Nanobody edits against a DUF3630 protein from Colwelliaceae

A proline in a helix, surrounded by nanobody side chains, marked the modelled binding site on this target, a DUF3630 domain-containing protein from Colwelliaceae. Acidic residues lay nearby, and a leucine-bearing strand formed another part of the site. Every structure and binding outcome here was predicted by computer, and none was measured experimentally.

The target sequence, possibly one domain of the protein: MTNVSKCQLTDDALVLINFNFNWHQDDIRDLATNVFSLLPEHRIIEHIVGADREYYRFKFLSEYLILHFESYSNSCWLEAEDQLENPALAIIATQLNNAIN

The starting nanobody: QVQLQESGGGLVQAGGSLRLSCAASGNIANIYAVGWYRQAPGKERELVASIFVNGNKKYADSVKGRFTISRDNAKNTVYLQMNSLKPEDTAVYYCAAIDARRDSSTGLITGVSVYWGQGTQVTVSS

The predicted pose of the binder on its target:
Amino acid sequence: MTNVSKCQLTDDALVLINFNFNWHQDDIRDLATNVFSLLPEHRIIEHIVGADREYYRFKFLSEYLILHFESYSNSCWLEAEDQLENPALAIIATQLNNAIN
Amino acid sequence: QVQLQESGGGLVQAGGSLRLSCAASGNIANIYAVGWYRQAPGKERELVASIFVNGNKKYADSVKGRFTISRDNAKNTVYLQMNSLKPEDTAVYYCAAIDARRDSSTGLITGVSVYWGQGTQVTVSS
Repeated sequence: MTNVSKCQLTDDALVLINFNFNWHQDDIRDLATNVFSLLPEHRIIEHIVGADREYYRFKFLSEYLILHFESYSNSCWLEAEDQLENPALAIIATQLNNAIN
Repeated sequence: QVQLQESGGGLVQAGGSLRLSCAASGNIANIYAVGWYRQAPGKERELVASIFVNGNKKYADSVKGRFTISRDNAKNTVYLQMNSLKPEDTAVYYCAAIDARRDSSTGLITGVSVYWGQGTQVTVSS
């Protein structure tokens, strides 16, 4: 079962991720674990924790990407490390959406 | 439903060239992106090159200057020209087509589908 309720690729080279409940900063690690469980063959490289933001840098299909969480706004989004368009974003969006049903 | 067929793979000596084709069947009038991926035994699948609907291209560092991706919209086909081939390029090559569906009034992406080909083997002998 996934906590992801919606996943949307944008024209700004972002994947917006919504969860099925209002979450707080101490939920982020569980949410990230849930997202990564839906991505086969990923490798987490680093996890950075700030005051109200956390991010995970990871590798997927040989591409480097960043999963962002901002607890104040309840925002979660994904982008390529170089902030450019990348087909891995669409592939991830499809895999997350497939898990929602 | 979109089906993709790769062709153009084969056995070639190091330094040689091959051109791979990815021909689409079905309706993909506004394909968001087409990518070429490759996978060698025991390795993860990796992006080789991609071309987006706006014409932007992306290449893996290991192939820059040797490989060229291009698109023929009239034939609904994407090509990968592979020059100066090395044994390290040996892999099964897959094309992937990304179709992005859009709201006709806002133009915003409302859904994404990814279609994969079955793959074509490229073998580069030393």

Numbering runs sequentially along each chain and follows no antibody scheme. In the starting model, binder L47, S50, F52 and I98 gathered around the proline, target P87. The binder's CDR2 loop met target E63, D82 and E85, while CDR3 reached the strand at target Q8 and L9. This design served as the current lead until a variant surpassed it.

Variant 1. The edit was S to N at position 113, a binder CDR3 residue that only grazed target T94. Predicted binding was sharply reduced. N113 found no lasting partner, binder Y37 left target L61, and binder I109 lost its backbone hydrogen bond to target Q8. Such distant losses suggested that a larger side chain here shifted the loop or the whole binder.

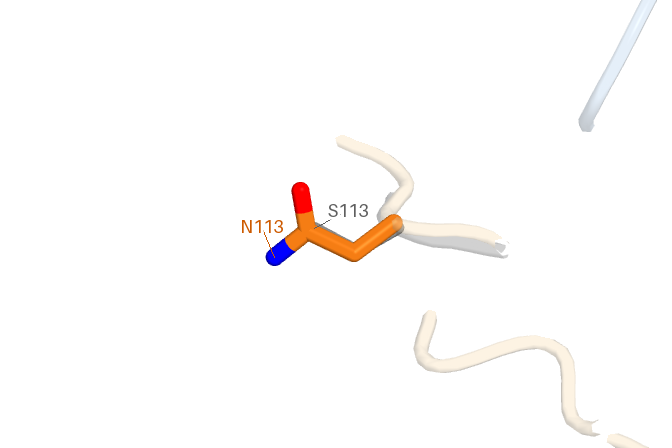
S to N at position 113, with the old binder laid onto the new pose; close-ups show old side chains in gray, new ones in orange and target residues in blue, though none is near enough here. Each close-up shows one of several predicted models, with close polar atoms joined by dashes; some don't hold up in repeat predictions, and the text doesn't count them.

Variant 2. Binder I109 lay against target L9 and made a backbone hydrogen bond to Q8. The edit, I to T at position 109, was expected to hurt badly. The model could not place this variant reliably. Threonine is shorter and more polar, so it probably made a poor partner for the leucine.

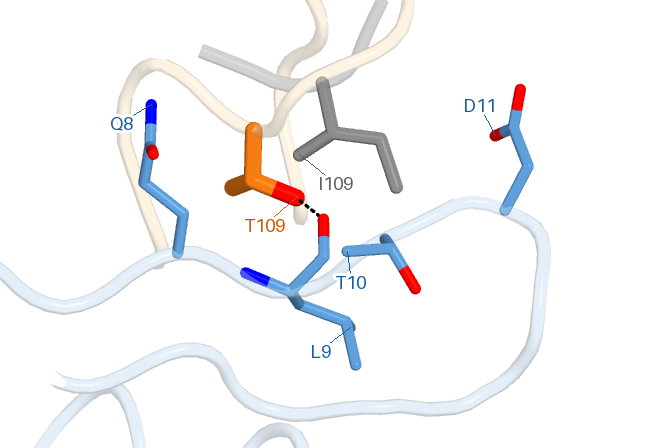
I to T at position 109, beside target Q8, L9, T10 and D11.

Variant 3. This variant combined A to F at position 29 with I to T at position 98. Binder A29, in CDR1, had no consistent contact, while I98 rested on target P87 and A90. The pair was predicted to bind far worse. No dependable pose emerged, so the added CDR1 bulk and the smaller, polar residue at 98 could not be judged separately.

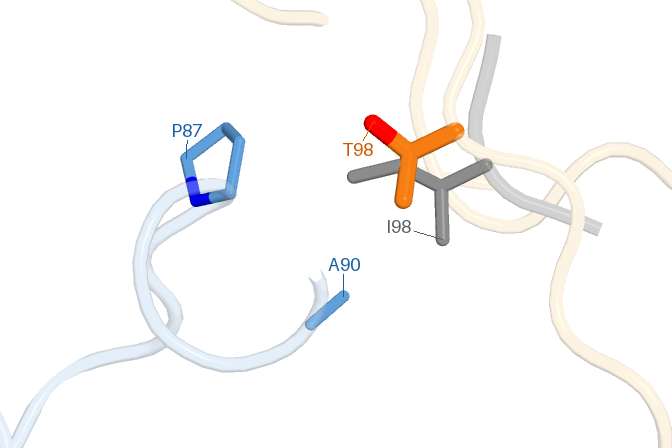
I to T at position 98, near target P87 and A90.

Variant 4. The edit was I to V at position 98, again at the binder residue touching target P87 and A90. Predicted binding was improved, and this became the current lead. V98 kept A90 but released P87, while binder framework residue E44 gained a salt bridge to target R43. Removing one carbon may have let the binder settle differently against the helix.

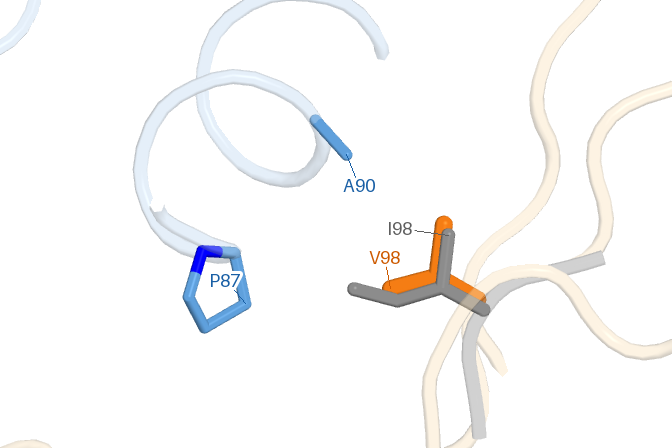
I to V at position 98, with target P87 and A90.

Variant 5. Here N to D at position 54 came with S to Y at position 113. Binder N54 had hydrogen-bonded to target E85, and S113 had brushed T94. The edits were expected to hurt severely. The binder's placement was uncertain. Aspartate could have repelled E85, but enlarging position 113 had already been costly in variant 1, so either edit might have been responsible.

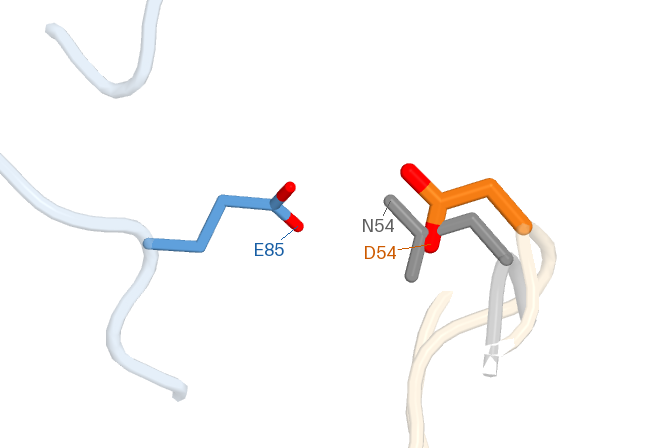
N to D at position 54, next to target E85.

Variant 6. The edits were A to G at position 100 and G to F at position 111, both at CDR3 residues without a stable target contact. The variant was predicted to bind better and became the current lead, with V98 retained. G100 still had no partner, but F111 lay against target L9, A90, A93 and T94, and its backbone hydrogen-bonded to N97. Binder Y32, V98 and L108 gained contacts with target A90, I91 and Q8, respectively. Binder V112 left target L9, W116 left target I91, and I109 lost its backbone bond to Q8. The ring plausibly covered a nonpolar patch between strand and helix, although G100 may also have helped the loop rearrange.

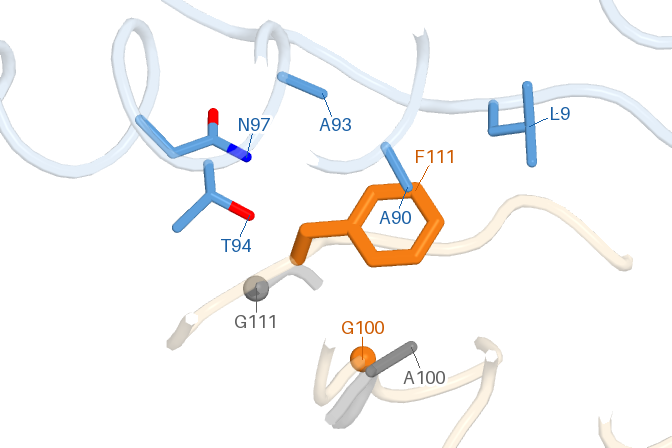
G to F at position 111 and A to G at position 100, with target L9, A90, A93, T94 and N97 and the old binder laid onto the new pose.

Variant 7. V to T at position 98 was paired with F to A at position 111. Binder V98 had touched target A90 and I91, and F111 had spanned L9 and the helix. Predicted binding was greatly reduced. T98 kept only A90, and A111 kept only the backbone bond to N97. Losing the ring's packing was a likely cause, though the threonine could have contributed.

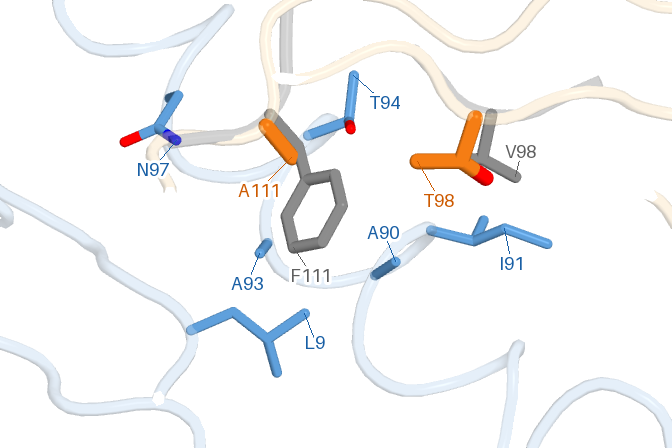
F to A at position 111 and V to T at position 98, among target L9, A90, I91, A93, T94 and N97.

Variant 8. The single edit V to N at position 98 replaced the binder side chain resting on target A90 and I91. Predicted binding was essentially unchanged, and the current lead stayed. N98 touched A90 but not I91. With F111 present, this position apparently tolerated a polar residue, which pointed toward the missing ring as the main problem in variant 7.

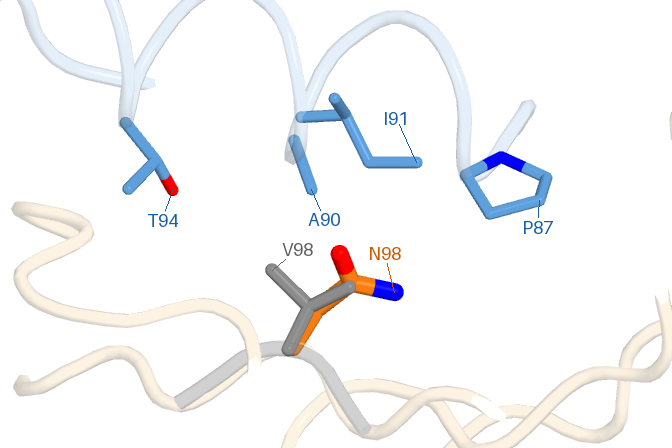
V to N at position 98, near target P87, A90, I91 and T94.

Variant 9. The edits were L to R at position 108 and V to T at position 114. Binder L108 had lain along target Q8 and T10, and V114 against I91 and T94. The pair was expected neither to help nor to hurt much, so it was not kept. R108 preserved the leucine's contacts, probably through its long carbon chain. T114 exchanged packing for a hydrogen bond to T94, perhaps an even trade.

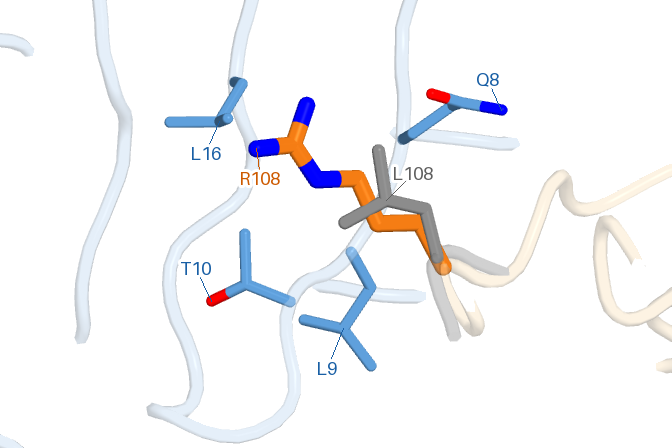
L to R at position 108, with target Q8, L9, T10 and L16.

Variant 10. This variant carried Y to G at position 32 and T to Y at position 110. Binder Y32 had covered target L9 and A90, while T110 had hydrogen-bonded to Q8. It was predicted to bind much worse. G32 lost contact and Y110 only skimmed target C7 and Q8. Binder D103 and T106 picked up bonds to Q8, but binder E44, L47 and K58 lost polar links to target S62, L61 and E63, respectively. Removing one ring and adding another seemed to unseat the binder, with neither edit isolated.

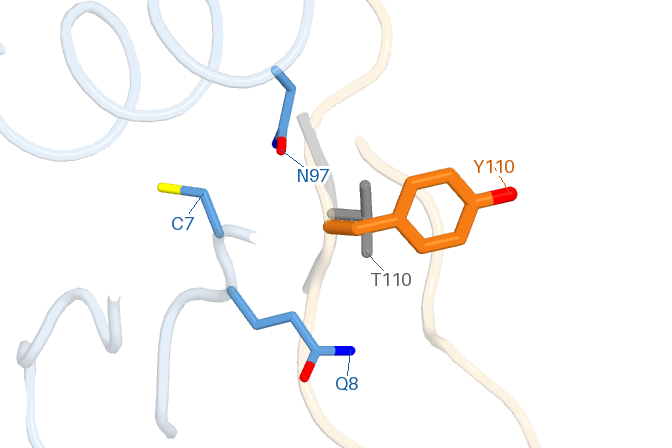
T to Y at position 110, beside target C7, Q8 and N97.

Variant 11. The edit F to K at position 111 replaced the binder ring lying on target L9, A90, A93 and T94. On its own, it was expected to hurt greatly. The model gave no trustworthy arrangement. A flexible, charged lysine was presumably ill suited to this largely nonpolar patch.

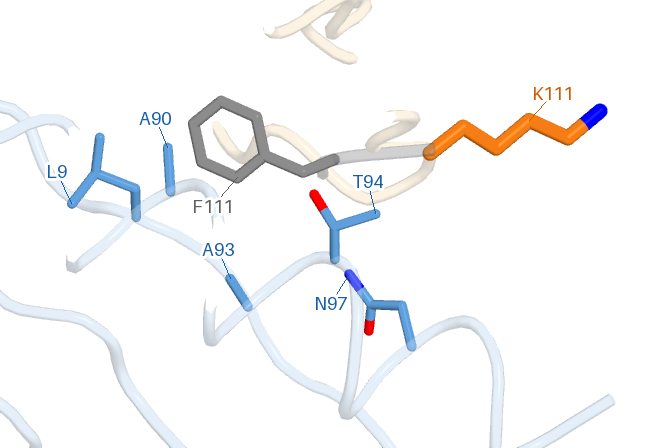
F to K at position 111, with the variant laid onto the earlier design's pose near target L9, A90, A93, T94 and N97.

Variant 12. L to D at position 108 accompanied F to V at position 111. Binder L108 had touched target Q8 and T10, and F111 had joined strand to helix. Predicted binding was reduced by a wide margin. D108 hydrogen-bonded to Q8 and still touched T10, while binder T110 lost its bond to Q8. V111 reached only target A90 and T94. Valine seemed too short to span the patch, although the aspartate, near target D11, may have shared the blame.

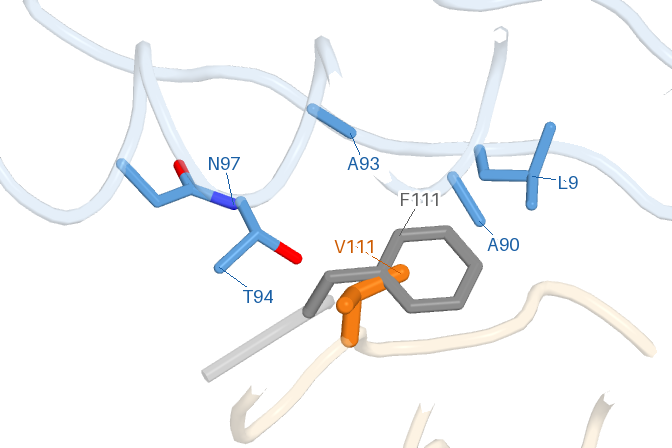
F to V at position 111, among target L9, A90, A93, T94 and N97.

Variant 13. The edits were T to I at position 110 and V to L at position 114. Binder T110 had hydrogen-bonded to target Q8, and V114 had rested on I91 and T94. The variant was predicted to bind about as well as the current lead, which remained in place. L114 kept the valine's partners and I110 leaned on Q8. Binder D103 and T106 formed hydrogen bonds to Q8, possibly making up for the lost hydroxyl.

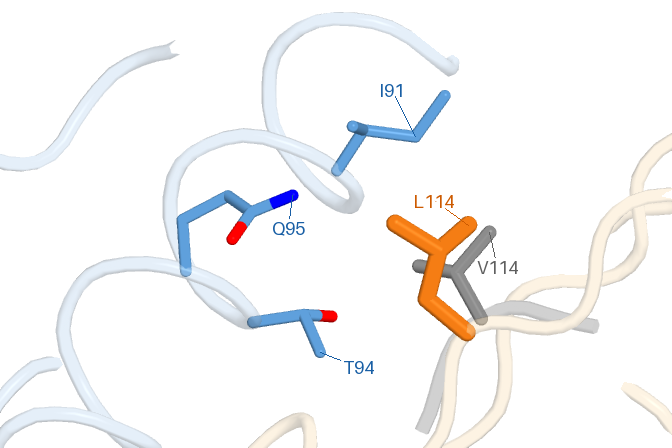
V to L at position 114, near target I91, T94 and Q95.

Variant 14. R to N at position 102 came with I to V at position 109. Binder R102 had formed a salt bridge with target D11, and I109 now met L9 through both its side chain and a backbone hydrogen bond. Together the edits were expected to hurt substantially. N102 lost contact, and V109 kept only the backbone bond. Binder R45 gained a backbone bond to target S62, but binder E44, L47 and N54 lost bonds to target S62, L61 and E85, respectively. Both shorter side chains probably loosened CDR3's hold on the strand.

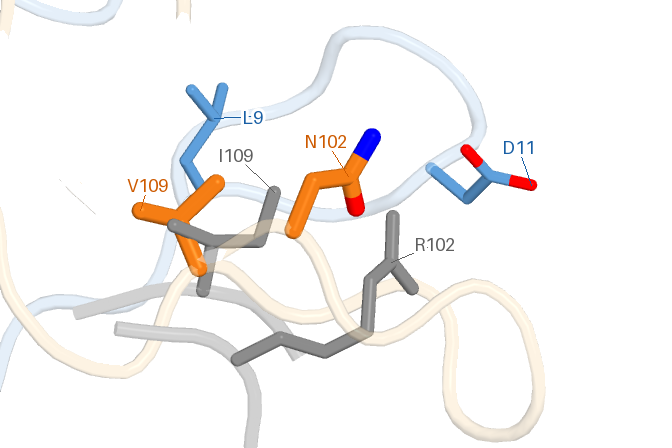
I to V at position 109 and R to N at position 102, with target L9 and D11.

Variant 15. This variant joined S to E at position 50 with N to R at position 56. Binder S50 had sat against target P87, and N56 had hydrogen-bonded to E85. It was predicted to bind far worse. E50 still touched P87, R56 made a salt bridge with E85, and binder Y32 and K58 gained contacts with E85 and P87, respectively. However, binder Y37 and L47 lost their links to target L61, as did binder E44 to S62. Larger, charged CDR2 residues may have levered the framework away.

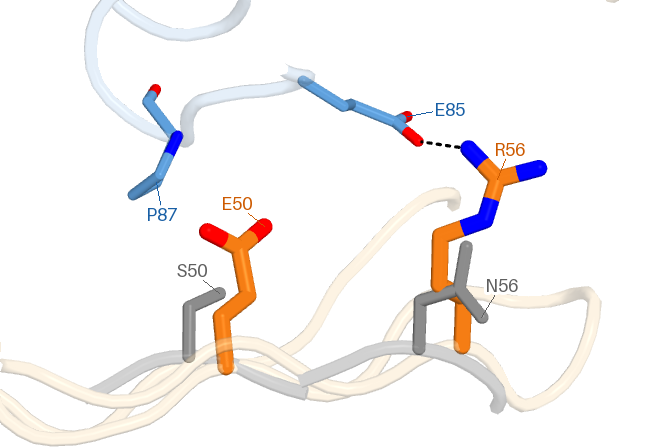
N to R at position 56 and S to E at position 50, beside target E85 and P87.

Variant 16. The edits were S to E at position 50, where the binder met target P87, and L to F at position 108, where it met Q8 and T10. Predicted binding was strongly reduced. With no reliable pose, contacts offered no explanation. Suspicion fell on the glutamate, shared with variant 15 and close to the target's acidic residues, but it was never tested alone.

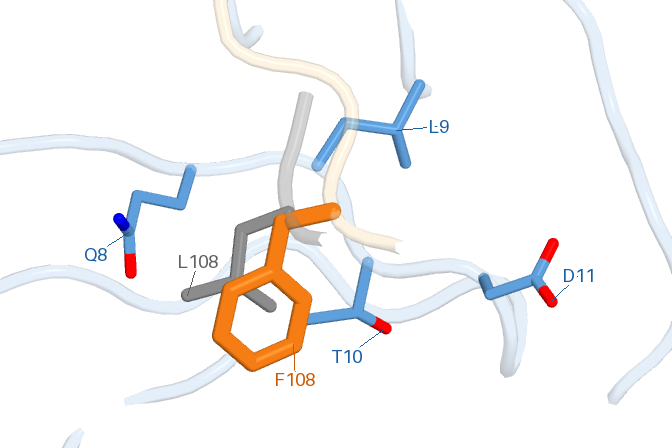
L to F at position 108, near target Q8, L9, T10 and D11.

Variant 17. Y to E at position 32 was combined with F to I at position 52. Binder Y32 had lain on target L9 and A90, and F52 across E85, N86 and P87. The pair was expected to hurt heavily. The model could not settle on a placement. Both edits removed broad aromatic surfaces, and one added charge beside nonpolar residues, so either could have mattered.

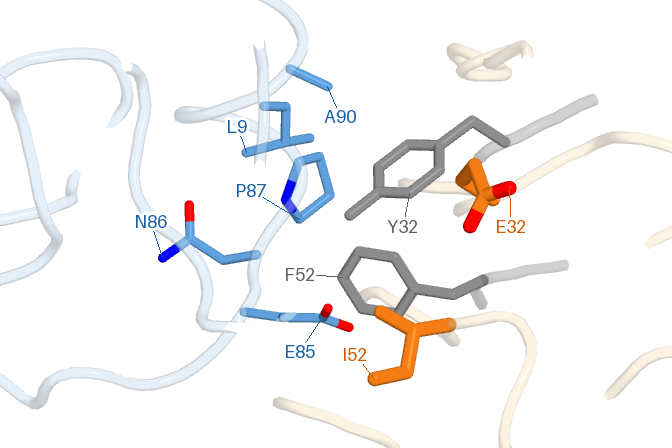
F to I at position 52 and Y to E at position 32, with target L9, E85, N86, P87 and A90.

The best design was variant 6, carrying I to V at position 98, A to G at position 100 and G to F at position 111. It was predicted to bind far better than the start, and its interface was modelled with confidence.

Its sequence: QVQLQESGGGLVQAGGSLRLSCAASGNIANIYAVGWYRQAPGKERELVASIFVNGNKKYADSVKGRFTISRDNAKNTVYLQMNSLKPEDTAVYYCAAVDGRRDSSTGLITFVSVYWGQGTQVTVSS

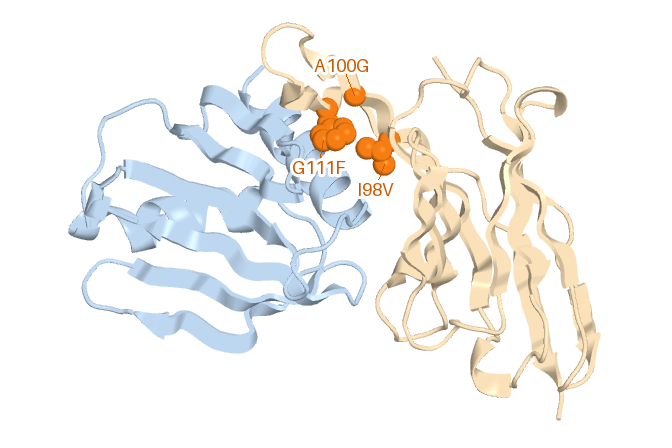
The whole final complex, with the target pale blue, the binder pale orange and side chains that differ from the start shown as orange spheres.

The predictions favored a binder that covered target L9 and the neighboring helix with nonpolar side chains: phenylalanine at binder position 111, isoleucine at 109 and, less certainly, tyrosine at 32. Around target P87, paired edits suggested keeping a small serine at 50 and an aromatic ring at 52. The best model also matched target acids with binder R102 at D11, K58 at E63 and D82, and the neutral donors N54 and N56 at E85. Its framework held the region around target L61 through Y37, E44, R45 and L47.

There was some latitude at binder position 98, where valine outdid isoleucine and asparagine was tolerated. Within paired edits, arginine was accepted at 108, isoleucine at 110, and threonine or leucine at 114. The predictions argued most directly against lysine at 111, threonine at 109 and asparagine at 113. More tentatively, they disfavored shrinking 111 or 109, removing the charge at 102, and adding acidic side chains at 32, 50 or 54.